Editing an antibody Fv against a Halomonas RHS repeat protein

The target is an RHS repeat domain-containing protein from Halomonas: RFYDEHGRPAQRIDADGSQTTLAYDEAGRLGELTLGNGAVYRFAYDAMDRLISETGPDGREQHYAYDAAGQLIERTEVNRPGPDGQPLVTRFDYDVNGRLTARHLPETDAAPASTERYQWRADGQLAGAEN

The starting Fv, with heavy (H:) and light (L:) chains each numbered sequentially: VH: EVQLVESGGGLIQPGGSLRLSCVVSGFTVSSYAMSWIRQAPGKGLEWVSVILSSGNTRYADSVKGRFTISRDSSQNTLYLQMNSLRAEDTAVYYCARDDPEDYAWGQGTLVTVSS VL: DIQMTQSPSPLSASVGDRVTITCQASQDIFDFLNWYQQKPGKAPKLLIHDATSLQAGVPSRFSGSGSGTDFTFTISSLQPEDIATYYCQQDLLSPFTFGGGTKVEIK

Backbone model:
Amino acid sequence: RFYDEHGRPAQRIDADGSQTTLAYDEAGRLGELTLGNGAVYRFAYDAMDRLISETGPDGREQHYAYDAAGQLIERTEVNRPGPDGQPLVTRFDYDVNGRLTARHLPETDAAPASTERYQWRADGQLAGAEN
Amino acid sequence: EVQLVESGGGLIQPGGSLRLSCVVSGFTVSSYAMSWIRQAPGKGLEWVSVILSSGNTRYADSVKGRFTISRDSSQNTLYLQMNSLRAEDTAVYYCARDDPEDYAWGQGTLVTVSS
Amino acid sequence: DIQMTQSPSPLSASVGDRVTITCQASQDIFDFLNWYQQKPGKAPKLLIHDATSLQAGVPSRFSGSGSGTDFTFTISSLQPEDIATYYCQQDLLSPFTFGGGTKVEIK
């Protein structure tokens, strides 16, 4: 059975034959994801039903922050300090139509900080991307 | 054979109302999550609304408060009641069955909102 | 909402070329990513679900890869019937948002 009693995908047979399981809270939000290898992820939401944290199997956490329009503006990897000892923070910029215009990647031990920029046409299709 | 057939589209003035229908066959409409998706002319696909098998509903912010998704299991039909229509609601509206193993789409029905 | 960003459109290629379309999610969606094909005047057709799994009846020249935030859709050898617009969609968190689409053309 692939769906829970509310019609949401509750489990999936992965390509390797293992099983991914999804569990939902009373509000119908994804509360827990169990991957085919047994890794468990848990999710927390704010009062506006927006994802604010994700906790992985090893206790790693990602935190999410939003602007007043509800757009994701920041993702913080809490348990993965950067070269300066601070959490790794990815930031997102948007145009007035809510389309992503930049993703600011933090410096890591493996790579320098970088910025990916996006240009949009009036029809809503991506015209260009650069980093 | 799974089929979904949309109807009820047409030309309407801003502020008007339309009800779209999606008659399904090959499955029971209440046994799956069912979605409405739209595509404005020359634009991409935009999710509009879902009704889950539980009967719980969700809406895109752009239509919340104006559109209502519903179903009638005795007629095996999904509905979208669209009120207070705006020019930006002009699109082809598709109904879809949310099945990760066999997503099925209707042919679409055109809604044009124009003075 | 999760922003989905696709490769620039249109993408021009010759018959027989390898065509690659990328899709990027604003947050981790694991492998909850679908790829659709839409031909003019027709409803979108699901080709790939769960990032890499081909729908039944879909030719093996189509493939998907990736997880997390970065995903790739590939046509190994472009055929004339593959001229279409391709969309990615995440289905982890409502609302299930789509990428802006990438139109594949014959040059």

All structures and outcomes described here are computed predictions, not measurements.

The first trial changes L:Phe30 to Trp and L:Asp31 to Glu, and the prediction is a large regression from the starting design. Originally, L:Phe30 rests against target Leu33, Tyr41 and Phe43, while L:Asp31 forms a salt bridge with target Arg12. Both edits keep the chemical class but add size, which may exceed the room available. The variant cannot be placed reliably on the target, so its contacts are unknown.

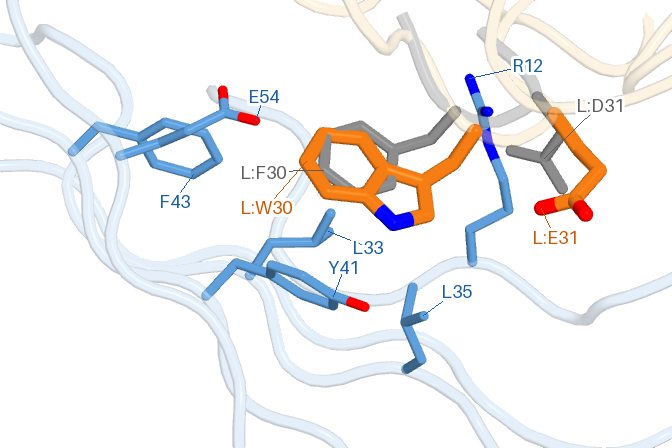
L:Phe30 to Trp and L:Asp31 to Glu near target Arg12, Leu33, Tyr41 and Phe43, with old side chains gray, new ones orange and target residues blue. Throughout, dashed lines are the polar contacts of just the one model drawn; the text follows the consensus of the predictions, so the two can differ.

With H:Asn56 to Tyr and H:Glu101 to Asp, the Fv roughly matches the starting design in predicted binding. Position 56 has no lasting partner in either form. H:Asp101 gains a hydrogen bond to the backbone of target Arg1, while H:Ser53 loses its backbone pairing with target His6. Such exchanges may cancel, and neither edit is kept.

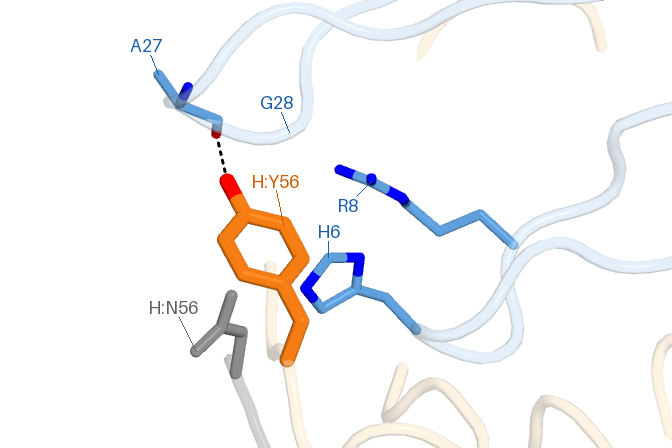
H:Asn56 to Tyr, with target His6, Arg8, Ala27 and Gly28.

Changing H:Ala33 to Tyr and L:Asp28 to Gly leaves predicted affinity about level. The tyrosine reaches the backbone of target Gly28, and the glycine removes a negative charge from beside target Glu54. Both look helpful, but L:Phe30 loses target Phe43 and H:Ser53 again loses its backbone pairing, perhaps offsetting any benefit. The starting design stays.

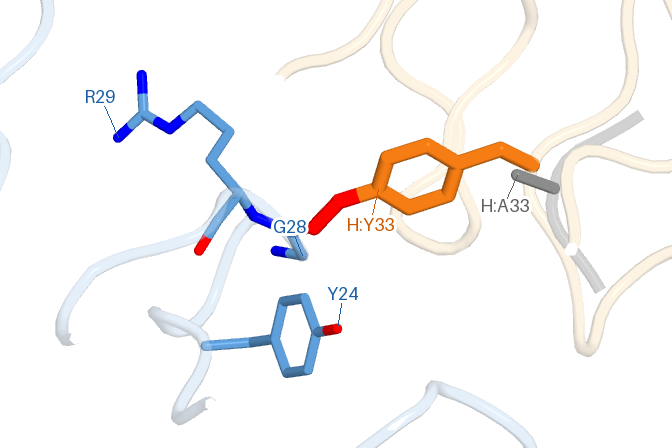
H:Ala33 to Tyr near target Tyr24, Gly28 and Arg29, with the old binder laid onto the new pose.

Carrying L:Phe32 to Leu and L:Leu93 to Thr, the modelled complex appears far less stable than the starting one. Before the edits, L:Phe32 lies against target Leu22 and Leu33, and L:Leu93 against target Leu30 and Leu51. Afterwards no dependable pose emerges. Smaller or more polar side chains probably cover these leucines poorly, though either edit could be responsible.

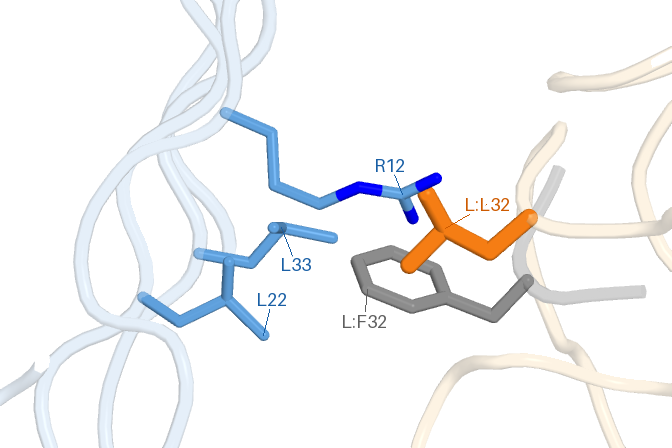
L:Phe32 to Leu, with target Arg12, Leu22 and Leu33.

Computed binding for H:Ser53 to Tyr and L:Asp31 to Thr is essentially unaltered. The tyrosine trades hydrogen bonds to the backbone of target His6 and Gly7 for packing against target Arg8 and Gly28. The threonine gives up the salt bridge to target Arg12, which L:Phe32 now touches. That bridge seems dispensable in this combination, but the edits are not carried forward.

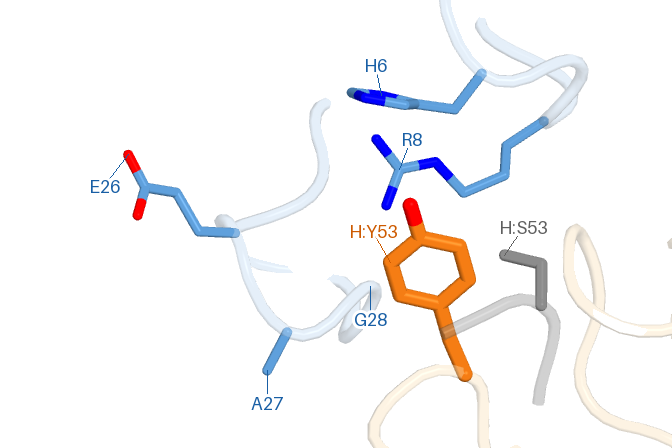
H:Ser53 to Tyr near target His6, Arg8 and Gly28, with the old binder laid onto the new pose.

L:Gln27 to Trp with L:Phe30 to Tyr is a predicted regression from the starting design. The glutamine originally leans on target Tyr64, and the phenylalanine on the hydrophobic patch around target Tyr41. An added hydroxyl could be costly to bury there, or the tryptophan could be too bulky. The variant's placement is too uncertain to tell.

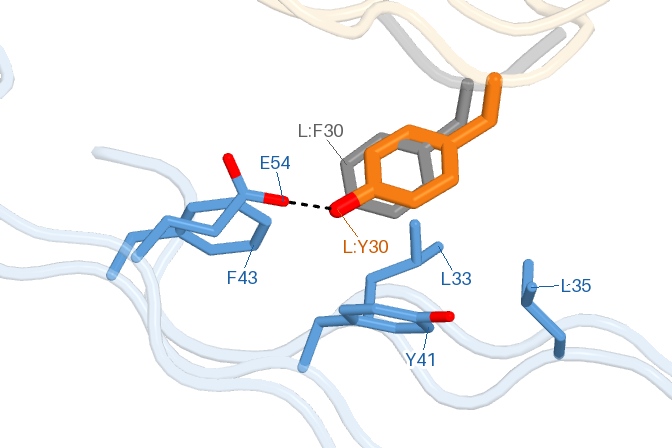
L:Phe30 to Tyr, with target Leu33, Leu35, Tyr41 and Phe43.

The pair H:Leu52 to Val and H:Glu101 to Arg is predicted to outperform the starting design by a wide margin, and becomes the best design so far. The pose shifts. Where the leucine met target Arg8, the shorter valine sits against target Tyr3 and Gly7, and H:Ala33 joins it on that tyrosine. H:Arg101 hydrogen bonds to the backbone of target Ile13 and Asp14, whereas the glutamate had no steady partner. The gain may lie in this reseating as a whole, and neither edit can be credited alone.

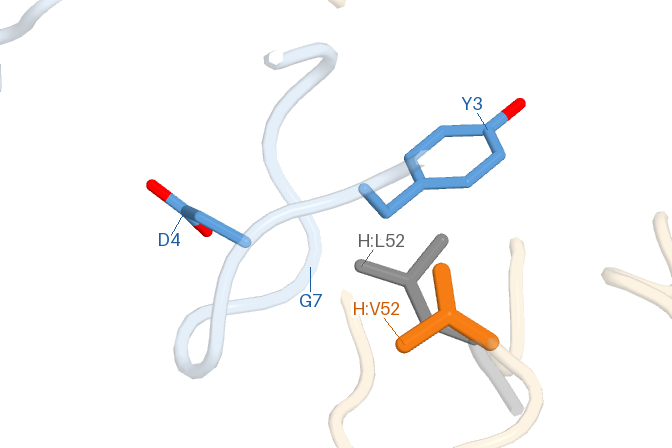
H:Leu52 to Val near target Tyr3, Asp4 and Gly7, with the old binder laid onto the new pose.

On this new background, H:Arg101 to Lys and L:Ser94 to Gly give near parity in predicted affinity. The lysine loses the arginine's hydrogen bonds, and the glycine loses a glancing contact with target Pro9. Those bonds therefore seem inessential to the preceding gain, although positive charge at position 101 may still matter. Arginine and serine are retained.

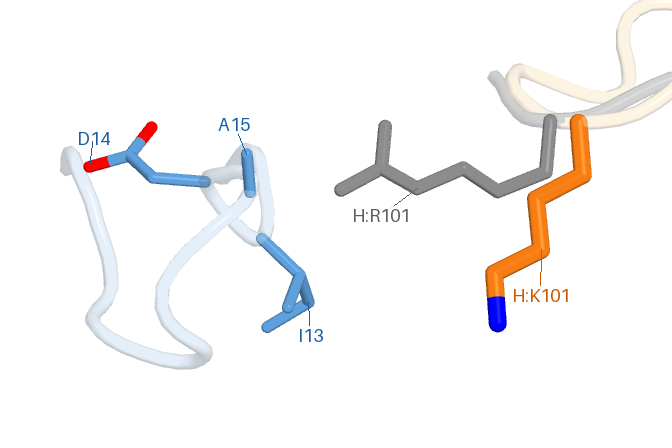
H:Arg101 to Lys, with target Ile13, Asp14 and Ala15.

With H:Asp98 to Phe and L:Asp91 to Glu, the predicted complex looks far less stable than that of the best design so far. In the shifted pose, both aspartates form salt bridges with target Arg1, and H:Asp98 also hydrogen bonds to target Tyr3. The glutamate preserves its position's contacts, but the phenylalanine holds none, and L:Phe96 parts from target Arg1. Losing the heavy-chain carboxylate is the likelier cause, though it is not tested alone.

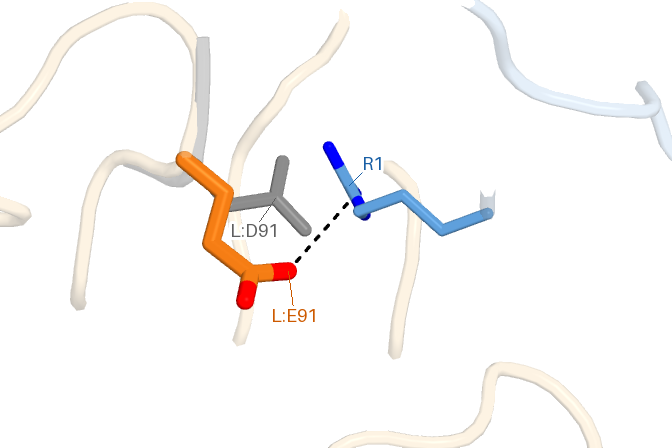
L:Asp91 to Glu, with target Arg1.

Much weaker binding is computed for H:Ala33 to Lys and H:Arg58 to Gly. The lysine still touches target Tyr3 but brings a positive charge close to target Arg1, and H:Asp98 loses its salt bridge and hydrogen bond to these residues. The glycine abandons the arginine's packing against target Gly7 and Arg8. Repulsion and lost packing may both contribute.

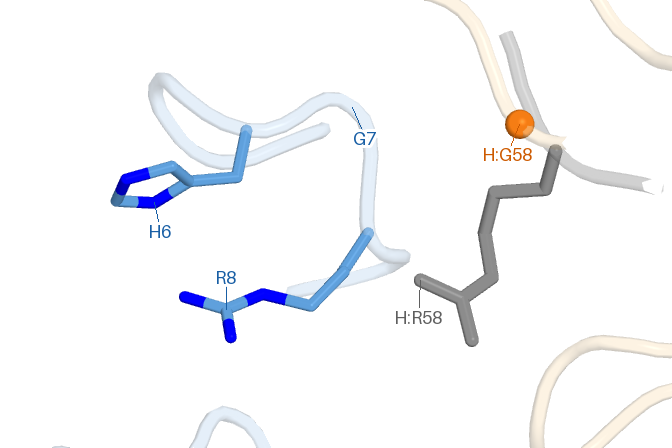
H:Arg58 to Gly, with target His6, Gly7 and Arg8.

For H:Arg58 to Tyr and L:Asp91 to Arg, the prediction is a step back from the best design so far. The tyrosine maintains contact with target Gly7 and Arg8 and bonds to the backbone of target His6. L:Arg91, however, loses the aspartate's hold on target Arg1. The pose moves, and the H:Asp98 salt bridge also breaks, suggesting that the charge reversal unsettles the whole site.

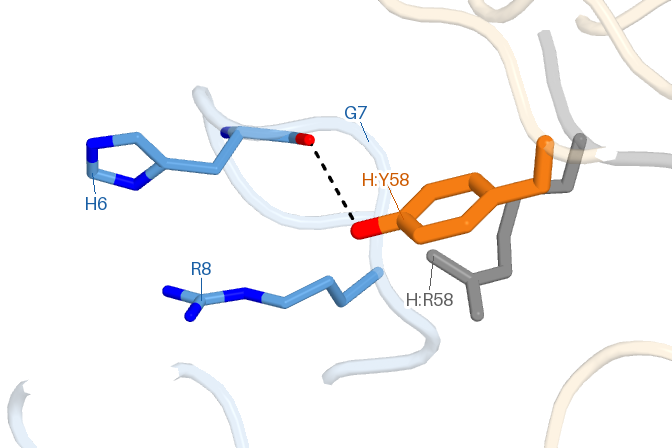
H:Arg58 to Tyr, with target His6, Gly7 and Arg8.

A variant with L:Phe30 to Leu and L:Phe32 to Leu is predicted to fall far short of the best design so far. In that design, the first ring covers target Leu33, Tyr41 and Phe43, and the second meets target Arg12 and Thr20. With leucines, no trustworthy arrangement is found. Hydrophobicity alone seems insufficient, and at least one position probably needs a broad, flat ring.

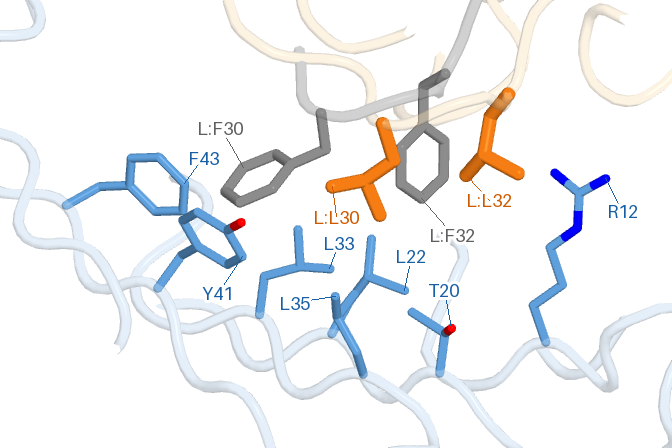
L:Phe30 to Leu and L:Phe32 to Leu, with target Arg12, Thr20, Leu33, Tyr41 and Phe43.

H:Val50 to Ile and L:Asp28 to Gly yield about the same predicted affinity as the best design so far, and are not kept. The longer isoleucine reaches target Tyr3. The glycine keeps a backbone hydrogen bond to target Tyr64 while shedding both the like-charge encounter with target Glu54 and a hydrogen bond to target Gln62. As in the earlier glycine trial here, the aspartate side chain seems to offer little net benefit.

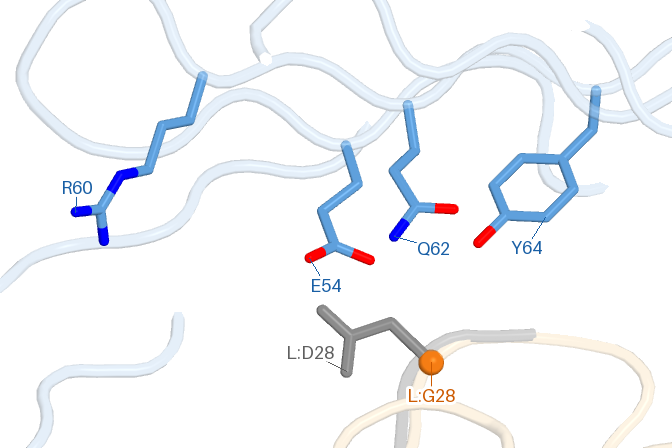
L:Asp28 to Gly, with target Glu54, Gln62 and Tyr64.

Bearing L:Phe32 to Tyr and L:Phe96 to Trp, the modelled complex appears less stable than that of the best design so far. The tyrosine adds hydrogen bonds to target Asp14 and Thr20. The tryptophan stays on target Arg1 and Pro9 but loses target Tyr3, and farther away L:Gln24 and L:Asp28 lose hydrogen bonds. The larger rings may gain local contacts at the expense of the light chain's overall fit.

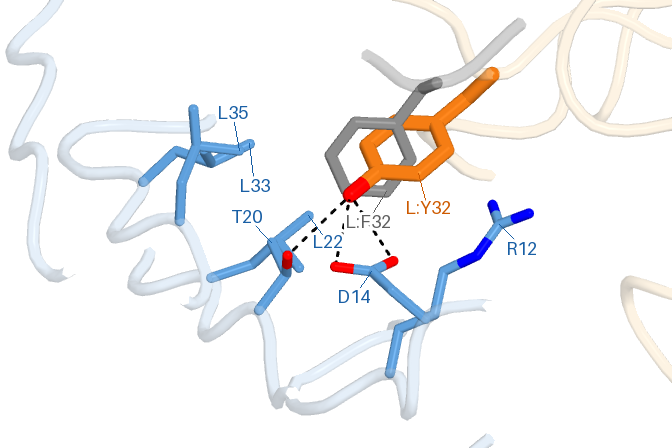
L:Phe32 to Tyr, with target Arg12, Asp14 and Thr20.

For H:Ser53 to Asp and H:Asn56 to Ala, computed binding is tighter than for the best design so far, and both edits are kept. Neither residue at position 53 engages the target steadily. The alanine remains against target His6 but gives up the asparagine's packing and hydrogen bond with target Glu5. These contacts do not explain the improvement.

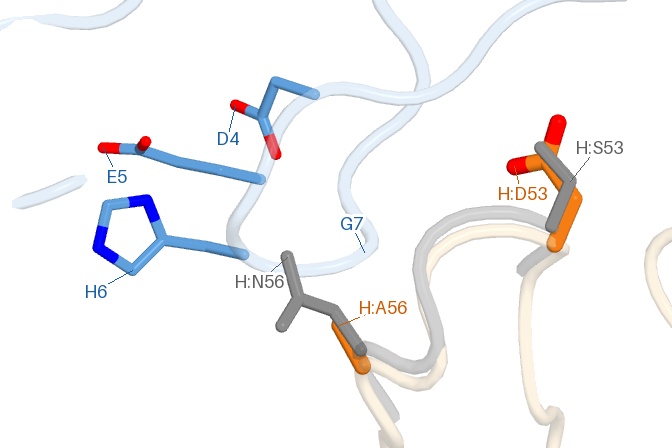
H:Asn56 to Ala and H:Ser53 to Asp, with target Asp4, Glu5, His6 and Gly7.

The best design overall, predicted to bind far better than the start, carries H:Leu52 to Val, H:Ser53 to Asp, H:Asn56 to Ala and H:Glu101 to Arg: VH: EVQLVESGGGLIQPGGSLRLSCVVSGFTVSSYAMSWIRQAPGKGLEWVSVIVDSGATRYADSVKGRFTISRDSSQNTLYLQMNSLRAEDTAVYYCARDDPRDYAWGQGTLVTVSS VL: DIQMTQSPSPLSASVGDRVTITCQASQDIFDFLNWYQQKPGKAPKLLIHDATSLQAGVPSRFSGSGSGTDFTFTISSLQPEDIATYYCQQDLLSPFTFGGGTKVEIK

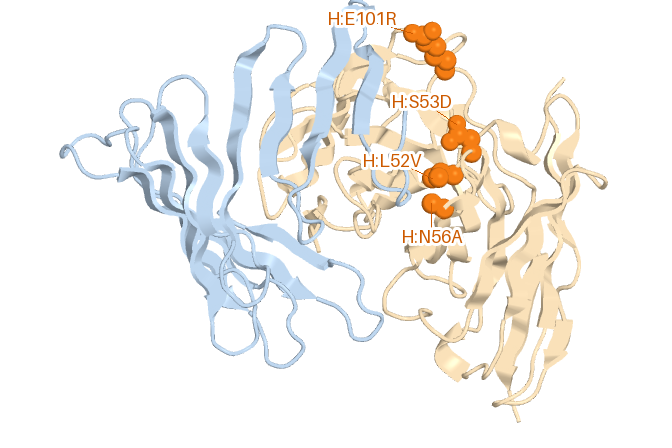
The whole final complex, target pale blue and binder pale orange, with side chains that differ from the start as orange spheres.

For this target, the predictions favor aromatic packing combined with an acidic site for target Arg1. Phenylalanine suits L:30, against target Leu33, Tyr41 and Phe43, and L:32, against target Arg12 and Thr20, with L:Leu93 covering target Tyr24 and Leu30. Carboxylates at H:98 and L:91 pair with target Arg1, while L:Phe96 packs alongside. Compact side chains at H:33, H:52 and H:56 fit the target stretch from Tyr3 to Gly7, and the favored design also has a basic residue at H:101, aspartate at H:53 and a large side chain at H:58. L:28 and L:31 appear more tolerant of change.

Because the edits come in pairs, each positional preference is an inference. Taken together, the predictions argue against enlarging or shrinking the light-chain phenylalanines, removing the acids around target Arg1, or placing positive charge beside it. They also give little reason to pursue an extra hydrogen bond if it disturbs the fit elsewhere.